# Reading a nanobody interface on an MmcQ/YjbR protein

Our target was an MmcQ/YjbR family DNA-binding protein from the Terrabacteria group: MVTVEDVREVARRLPRTTEHLIHDRVKFRVGKIVYVAFSRDEETMGFAFPREEREALVASQPTVFHLPGATDLRFAWAQAWLATLDHRQMHELVTDAWRMVVPKRVSAAHVAALPDP

Our starting binder was this nanobody: QVQLQESGGGLVQPGSSLRLSCAASGFTFSEYTMAWVRQAPGKGPEWVSSISASGNRAWYATSVKGRFSISRDNPSKTLYLQMNSLRPEDSAVYYCARFRPYSALHRIDYRGQGTQVTVSS

A model of the two together, with the target as the first chain:
């Protein structure tokens, strides 16, 4: 089980990330590009994810992930229920979503500054 | 180096069957979830099916469920897709793909050159 605060702690360490509250929904952006967004009830998290890979993700873990609503199907986007998402998945997912929306030199510099595992 | 080589495509009539193979090398095949992805002309890539490293679990896109069967033979490092009751809309280049190791997110990190399947009367 993951909370909005758990995600915020990961996102605030990612370069160029800004937090916004838009129509009672918390969103994380790089510039104008949203890469993570929460539902108003904070039960679901949307995130940037490759369109060609998201159906496999959902099929493998249908209790955790689902496709976005019809208006968002054309975007590189997927959704998760926070109650069933674990912290390791959340960290990988948020970092990968951020990586999709920043220039490669920014993501490479961030990785280079991290301590080795 | 990772190599994935697809074979078994061809031109067939609607209702026919085909079996695709993918020979893998350059990695420990038995440790990876594998997939088939297809791409028709003028369309984006479409996930078809995935199979777990051990082969004990398989997943299918709704468009192929009940008609296609994925399998693997880990000793021979070979992935298979049995395609039955083929339809014109199944016409595409079919790619063998490997998922990122040790990831819960099923991200593709390699795919092969593809094999053409054409279903036409």
């Amino acid at each position: 089980m993951v909370t909005v605060e758990d995600v915020r702690e990961v996102a605030r360490r990612l370069p160029r990330t800004t937090e916004h509250l838009i129509h009672d929904r918390v969103k994380f952006r790089v510039g104008k590009i949203v890469y993570v967004a929460f539902s108003r009830d904070e039960e679901t998290m949307g995130f940037a994810f490759p369109r060609e890979e998201r159906e496999a993700l959902v099929a493998s873990q249908p209790t955790v992930f689902h496709l976005p609503g019809a208006t968002d199907l054309r975007f590189a986007w997927a959704q998760a229920w926070l109650a069933t998402l674990d912290h390791r998945q959340m960290h990988e997912l948020v970092t990968d979503a951020w990586r999709m929306v920043v220039p490669k030199r920014v993501s490479a510099a961030h990785v280079a500054a991290l301590p080795d595992p | 180096q990772v190599q994935l080589q697809e074979s078994g495509g061809g031109l067939v009539q609607p209702g026919s069957s085909l079996r695709l193979s993918c020979a893998a090398s350059g990695f420990t095949f038995s440790e990876y979830t594998m997939a088939w992805v297809r791409q028709a002309p003028g369309k984006g890539p479409e996930w078809v099916s995935s199979i777990s490293a051990s082969g004990n679990r398989a997943w299918y896109a709704t468009s192929v469920k009940g008609r296609f069967s994925i399998s693997r033979d880990n000793p021979s490092k070979t992935l298979y897709l049995q395609m039955n009751s083929l339809r014109p809309e199944d016409s595409a280049v079919y790619y063998c793909a490997r998922f990122r190791p040790y990831s819960a997110l099923h991200r593709i990190d390699y795919r092969g050159q593809g094999t053409q399947v054409t279903v036409s009367s």

Let's begin with the site, numbering each chain sequentially rather than by an antibody scheme. It lay mainly along the target's helical stretches E52 to S60 and R88 to R99, where acidic E53, E92 and D96 accompanied hydrophobic L57 and L93 and the loop residues F49 and F65. The nanobody covered most of this surface with CDR3, while its framework and CDR2 rested against the first stretch.

Every structure and outcome here came from a prediction model rather than a measurement, so real binding may differ. Each round made replacements in the nanobody, starting from the best design so far.

## Round 1: R107L and I108L

We start in CDR3, with R107L and I108L. R107 had lain against target F49 and P50 and formed salt bridges with E53 and D96, while I108 touched E53.

Predicted affinity fell sharply, and the model could not place the nanobody reliably. Losing a positive charge beside acidic residues was a plausible cause, although the replacements were not separated.

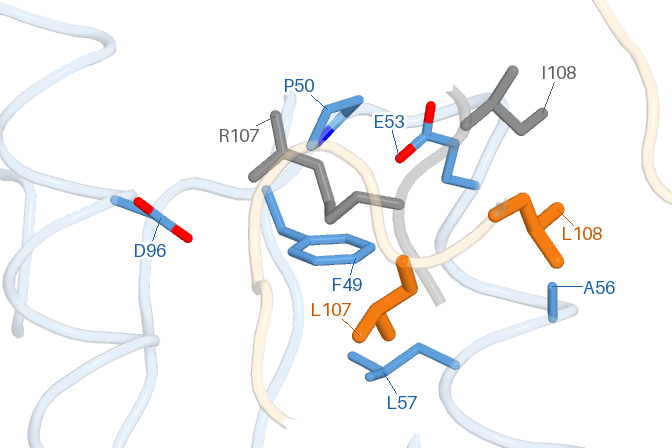
R107L and I108L, with old side chains in gray, new ones in orange, and target residues including F49, E53 and D96 in blue. Here and below, any dashes link polar atoms that lie close in one sampled model; a bond that most other predictions lack is treated as absent in the text.

## Round 2: R107N

R107N alone put a short, neutral amide where arginine had paired with target E53 and D96.

Predicted binding was greatly reduced, with no dependable bound arrangement. Polarity apparently could not substitute for arginine's reach and charge.

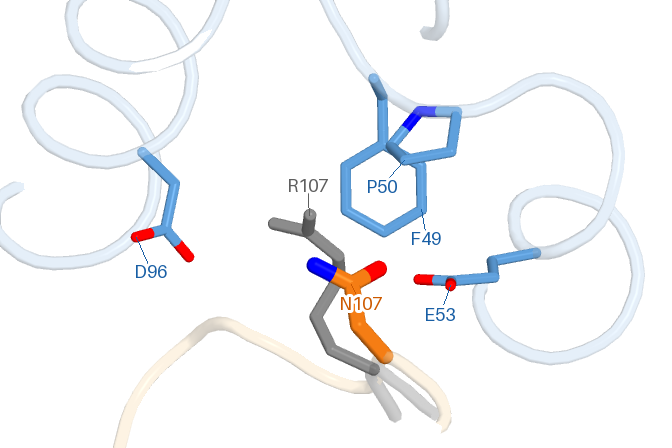
R107N, laid onto the earlier design's pose, with target F49, P50, E53 and D96.

## Round 3: L105F

L105F enlarged the CDR3 leucine that sat against target F65, E92 and L93.

Predicted binding was essentially unchanged, so leucine stayed. The ring kept target E92 and L93 but traded F65 for F49 and L57, while binder A104 picked up target R88. There seemed to be room for an aromatic ring, but little reward for it.

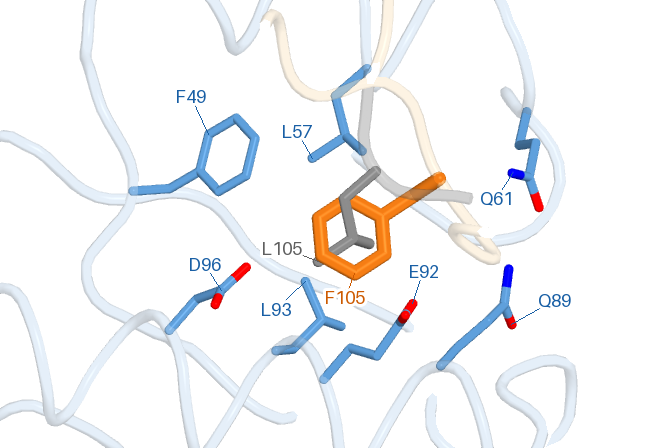
L105F among target F49, L57, E92 and L93.

## Round 4: A104S

A104S added a hydroxyl to a CDR3 alanine that touched target Q89 and hydrogen-bonded through its backbone to Q61.

Predicted affinity rose, making this the best design so far. Serine kept the backbone bond and formed a hydrogen bond with target Q89. Giving that amide a polar partner probably explained the gain.

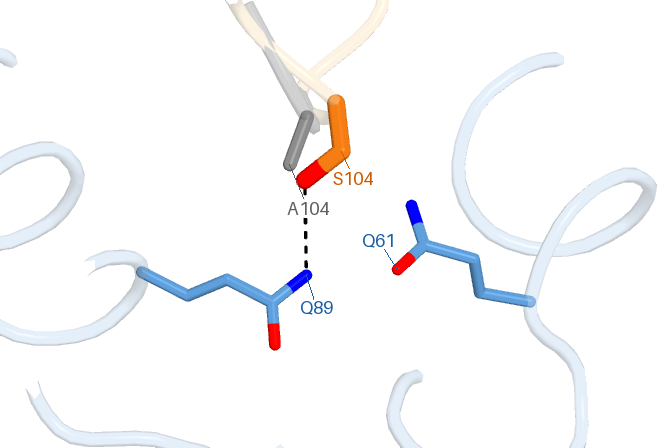
A104S beside target Q61 and Q89.

## Round 5: W59Y, R107M and I108R

With S104 in place came W59Y, R107M and I108R. In CDR2, W59 had covered target A59 and S60. R107 had bridged to target E53 and D96, and I108 had leaned on E53.

The combination was predicted to diminish binding severely, and no convincing complex emerged. Moving the arginine along by one position did not appear to preserve its role, though any of these replacements could have contributed.

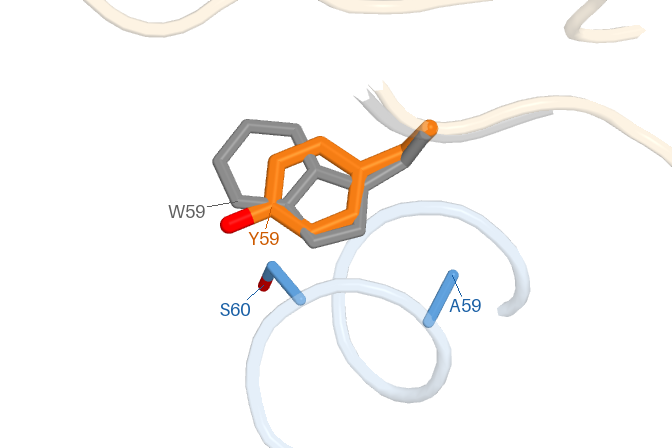
W59Y, superimposed on the earlier design's pose, with target A59 and S60.

## Round 6: S30D and R107L

S30D changed a CDR1 serine with no lasting target contact, and R107L removed the charge facing target E53 and D96.

Predicted affinity decreased, and neither replacement was kept. Leucine lay against target F49, P50, E53 and D96 but could not form salt bridges, and binder R100 lost its bridge to target E92. Filling the space seemed insufficient without the charge.

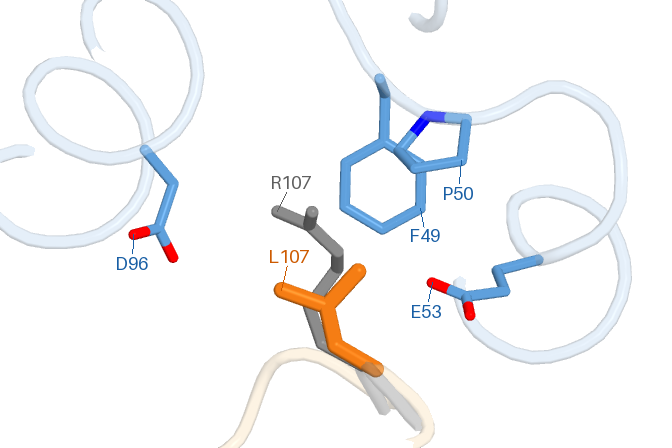
R107L against target F49, P50, E53 and D96.

## Round 7: R107G

R107G deleted the side chain that spanned target F49, P50, E53 and D96.

There was a steep fall in predicted affinity, and the nanobody's placement became uncertain. Glycine offered neither charge nor packing surface, and may also have loosened the loop.

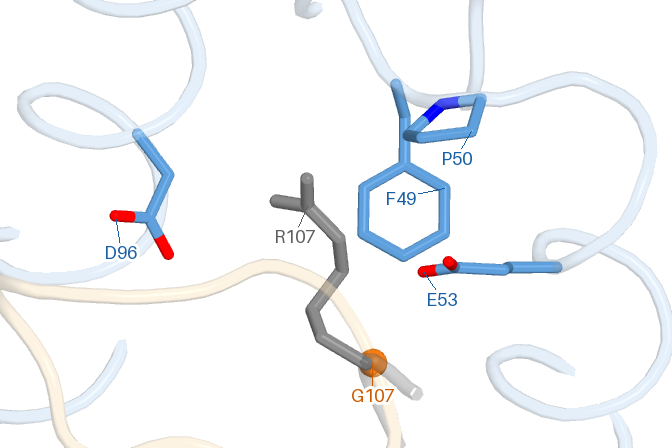
R107G with target F49, P50, E53 and D96.

## Round 8: R100K, S104Q and R107K

R100K, S104Q and R107K all lay in CDR3. R100 had paired with target E92 and D96, near the target's positive R99. S104 had bonded to target Q61 and Q89, and R107 to E53 and D96.

Predicted binding was much reduced, leaving no trustworthy contacts to inspect. The charges were conserved, so the trouble may have been lysine's different geometry or glutamine's bulk.

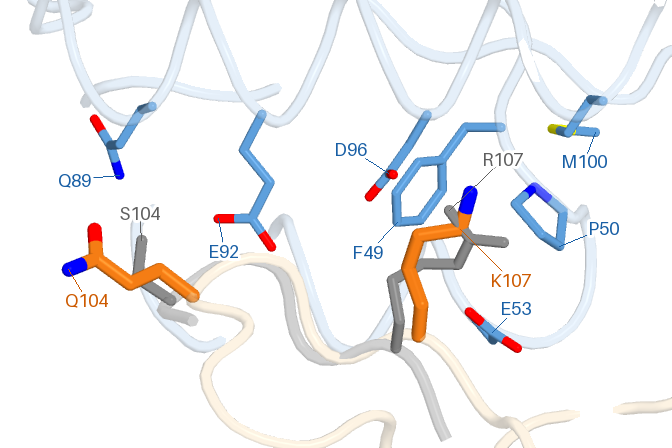
R107K and S104Q with target F49, E53, Q89, E92 and D96.

## Round 9: S104R, L105K and R107K

S104R, L105K and R107K made CDR3 more positive. They replaced the serine bonded to target Q89, the leucine nestled among L57, F65, E92 and L93, and the arginine reaching E53 and D96.

Predicted affinity fell a long way, and the model settled on no clear complex. One possible reason was the cost of burying K105's charge among hydrophobic residues, even at an acidic site.

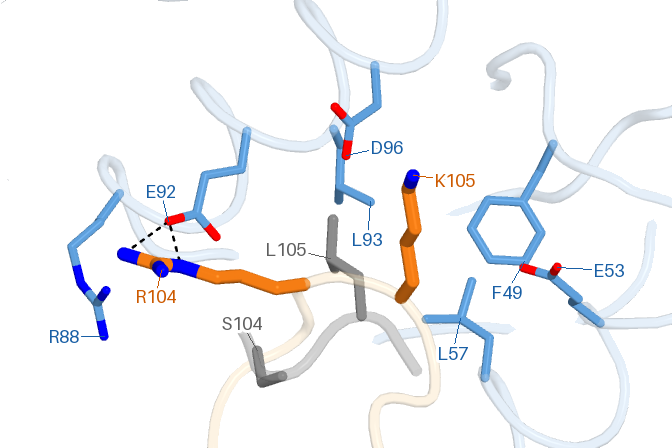
L105K and S104R with target L57, R88, E92 and L93.

## Round 10: L105Y

L105Y put tyrosine in place of the leucine contacting target L57, F65, E92 and L93.

Predicted affinity held about level, and the best design so far stood. Tyrosine kept those contacts, reached target F49, and hydrogen-bonded to D96 and the E92 backbone. Binder T62 and Y102 gained backbone bonds to target E55 and R88, respectively. However, R100 lost its bridge to target E92 and S104 its bond to target Q89, so gains and losses may have cancelled.

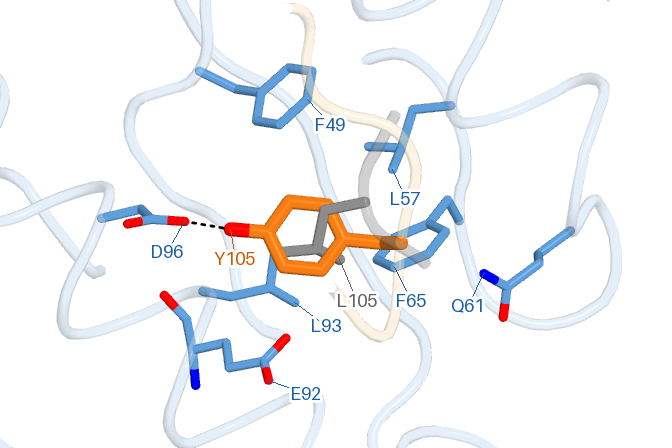
L105Y among target F49, L57, F65, E92, L93 and D96.

## Round 11: T33N

T33N altered a CDR1 threonine that had no consistent contact with the target.

This left predicted binding about the same, and it was not carried forward. Asparagine did not engage the target either.

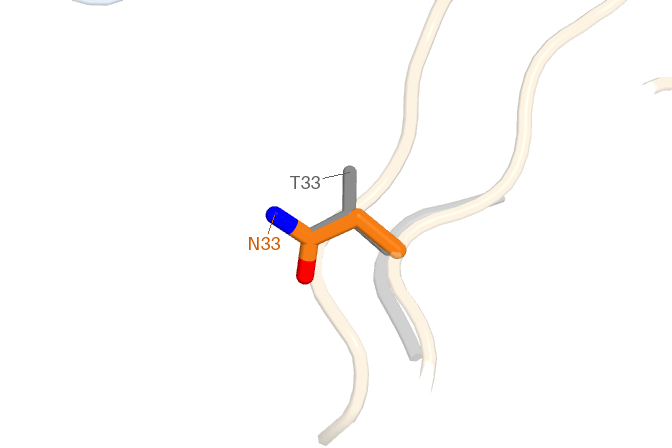
T33N, with no target residue near enough to draw.

## Round 12: H106F and R107G

H106F and R107G changed neighbors in CDR3. H106 had only grazed target E53, A56, L57 and S60, whereas R107 held salt bridges to E53 and D96.

The pair was predicted to diminish binding greatly, and no reliable pose remained. R107G had done likewise alone, so we learned little about phenylalanine.

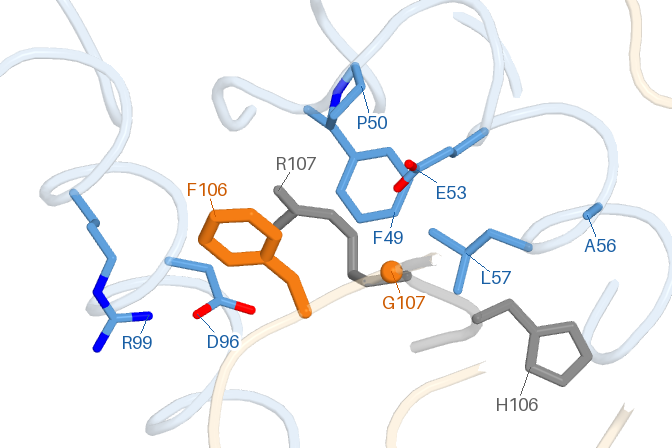
R107G and H106F, laid onto the earlier design's pose, with target F49, E53, A56, L57 and D96.

## Round 13: W59N, F99Y and I108Y

Next came W59N, F99Y and I108Y. W59 had rested on target A59 and S60, CDR3's F99 had brushed target A56, and I108 had touched target E53.

Predicted affinity decreased steeply, and the binding geometry was unresolved, even with R107 intact. Losing tryptophan's broad surface or crowding the interface with tyrosines could have been responsible.

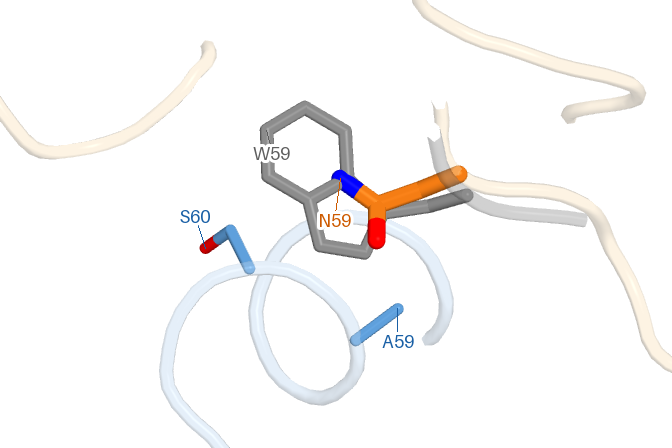
W59N beside target A59 and S60.

## Round 14: T33N and L105Y

T33N and L105Y now came together, replacing the threonine outside the interface and the leucine against target L57, F65, E92 and L93.

Predicted binding was improved, and both joined S104 in the best design so far. Tyrosine again added target F49 and hydrogen bonds to D96 and the E92 backbone, suiting a hydrophobic patch with a polar edge. Binder Y102 and S104 made backbone bonds to target R88 and Q89, respectively, although S104's earlier bond to Q89 and R100's bridge to target E92 were lost.

Neither replacement had helped alone, and N33 still made no steady contact. The contacts did not clearly explain why the pair did better.

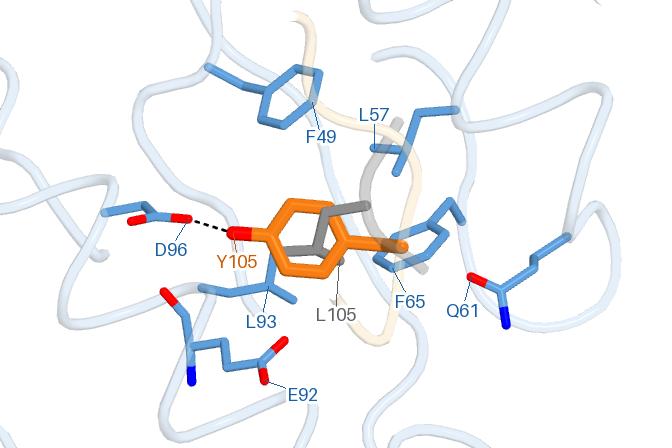
L105Y with target F49, L57, F65, E92, L93 and D96.

## Round 15: R107N

On this new background, R107N again replaced the arginine contacting target F49, P50, E53 and D96.

Predicted affinity fell drastically, without a credible docked structure. Y105's own contacts with target F49 and D96 apparently could not compensate.

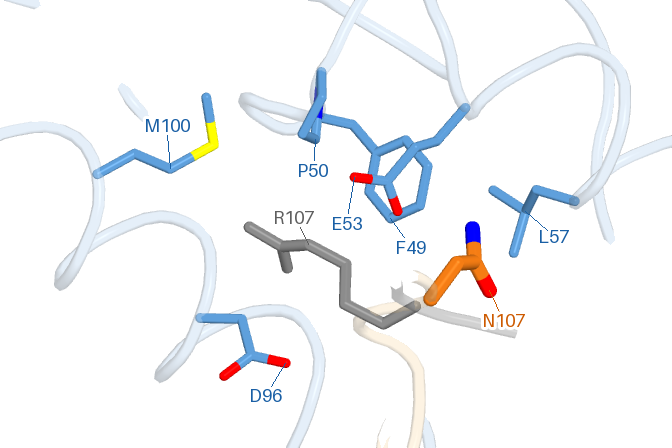
R107N, overlaid on the earlier design's pose, with target F49, P50, E53 and D96.

## Round 16: Y105L, H106F and I108L

Y105L removed the tyrosine that reached target F49 and D96. With it came H106F, at a residue touching target S60, and I108L, at one that lay against target E53 and bonded to it through the backbone.

Predicted binding was reduced, and the set was dropped. L108 preserved isoleucine's contacts and F106 touched target A56 and S60, but L105 lost F49 and tyrosine's hydrogen bonds. That loss was a plausible cause, though it was not isolated.

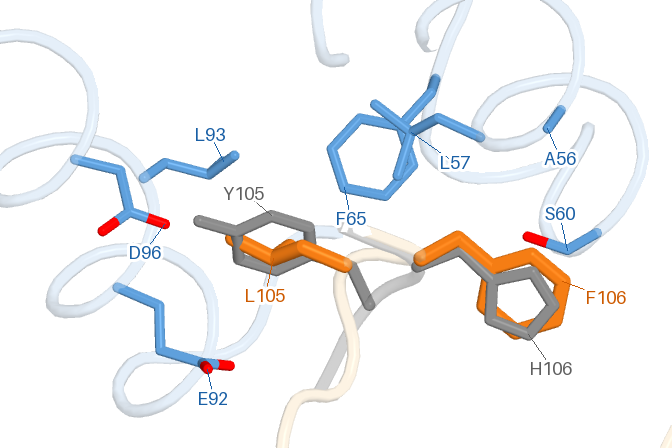
Y105L and H106F with target A56, S60, F65, E92, L93 and D96.

## Round 17: Y105R and R107T

Y105R and R107T replaced the ring among target F49, L57, F65 and L93, and the arginine paired with E53 and D96.

A large decrease in predicted affinity followed, with no well-defined complex. Probably the charge was poorly suited to the hydrophobic patch, while threonine was too short and neutral to serve the acids.

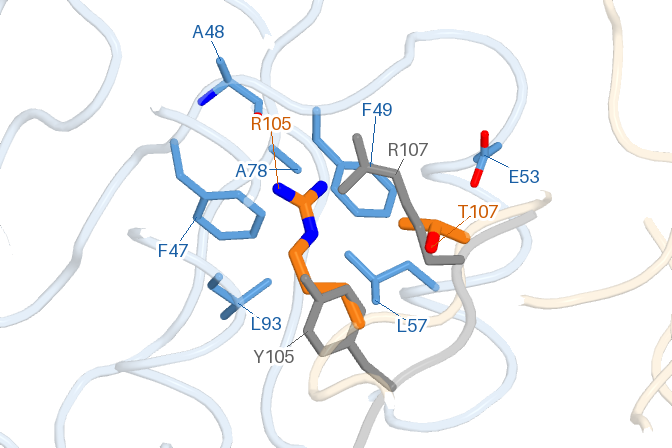
Y105R and R107T, laid onto the earlier design's pose, with target F49, E53, L57 and L93.

## Round 18: F99L, S104G and R107K

Here the replacements were F99L, S104G and R107K. F99 had no persistent target contact, S104 was by now hydrogen-bonded to target Q89 and E92, and R107 still met F49, P50, E53 and D96.

Together they were predicted to boost binding, and all were kept. G104 made backbone bonds to target Q61, Q89 and E92. K107 retained target F49 and the E53 salt bridge but gave up P50 and D96, while L99 stayed out of steady contact. Binder R100 regained target E92, T62 bonded to target E55, and H106 shifted from target S60 to A56.

Glycine may have let the loop settle differently, but no replacement could be credited alone. Notice that lysine had different companions in rounds 8 and 9: a poor combination need not rule out each of its members.

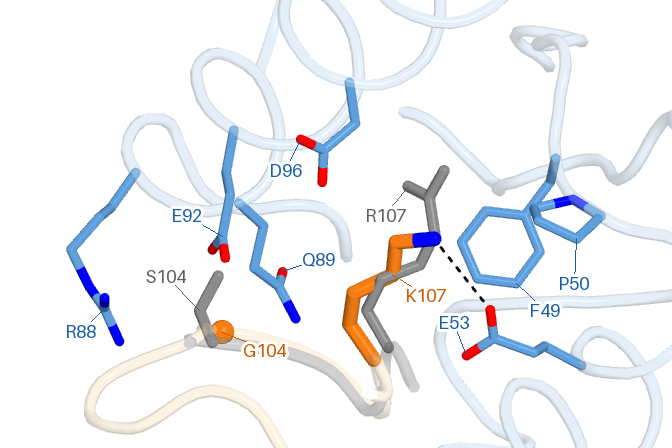
S104G and R107K with target F49, E53, Q89, E92 and D96.

## The resulting design and its lessons

The best design overall came from round 18. It carried T33N, F99L, A104G, L105Y and R107K, and its predicted affinity was far above that of the start.

Its sequence was: QVQLQESGGGLVQPGSSLRLSCAASGFTFSEYNMAWVRQAPGKGPEWVSSISASGNRAWYATSVKGRFSISRDNPSKTLYLQMNSLRPEDSAVYYCARLRPYSGYHKIDYRGQGTQVTVSS

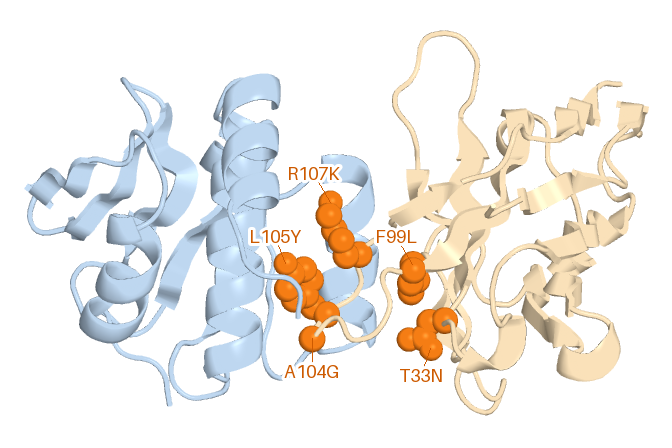
The whole final complex, with the target in pale blue, the binder in pale orange, and side chains that differ from the start as orange spheres.

So what did this target want? The predictions favored an interface carried by CDR3, with a long, positive side chain at binder position 107 reaching target F49 and E53. Arginine served, as did lysine in the final combination. At 105 they favored a hydrophobic residue, preferably tyrosine when paired with N33, and at 104 a small one, serine or glycine, whose backbone could bond to the target.

Around that core, the favored designs kept R100 near target E92 and D96, I108 on target E53, and P45, W47 and W59 along the target's E52 to S60 stretch, though none of these was tested alone. The predictions argued most consistently against a neutral residue at 107. More tentatively, because the replacements came in groups, they argued against a positive charge at 105, bulk at 104 or 108, and giving up the tryptophan at 59.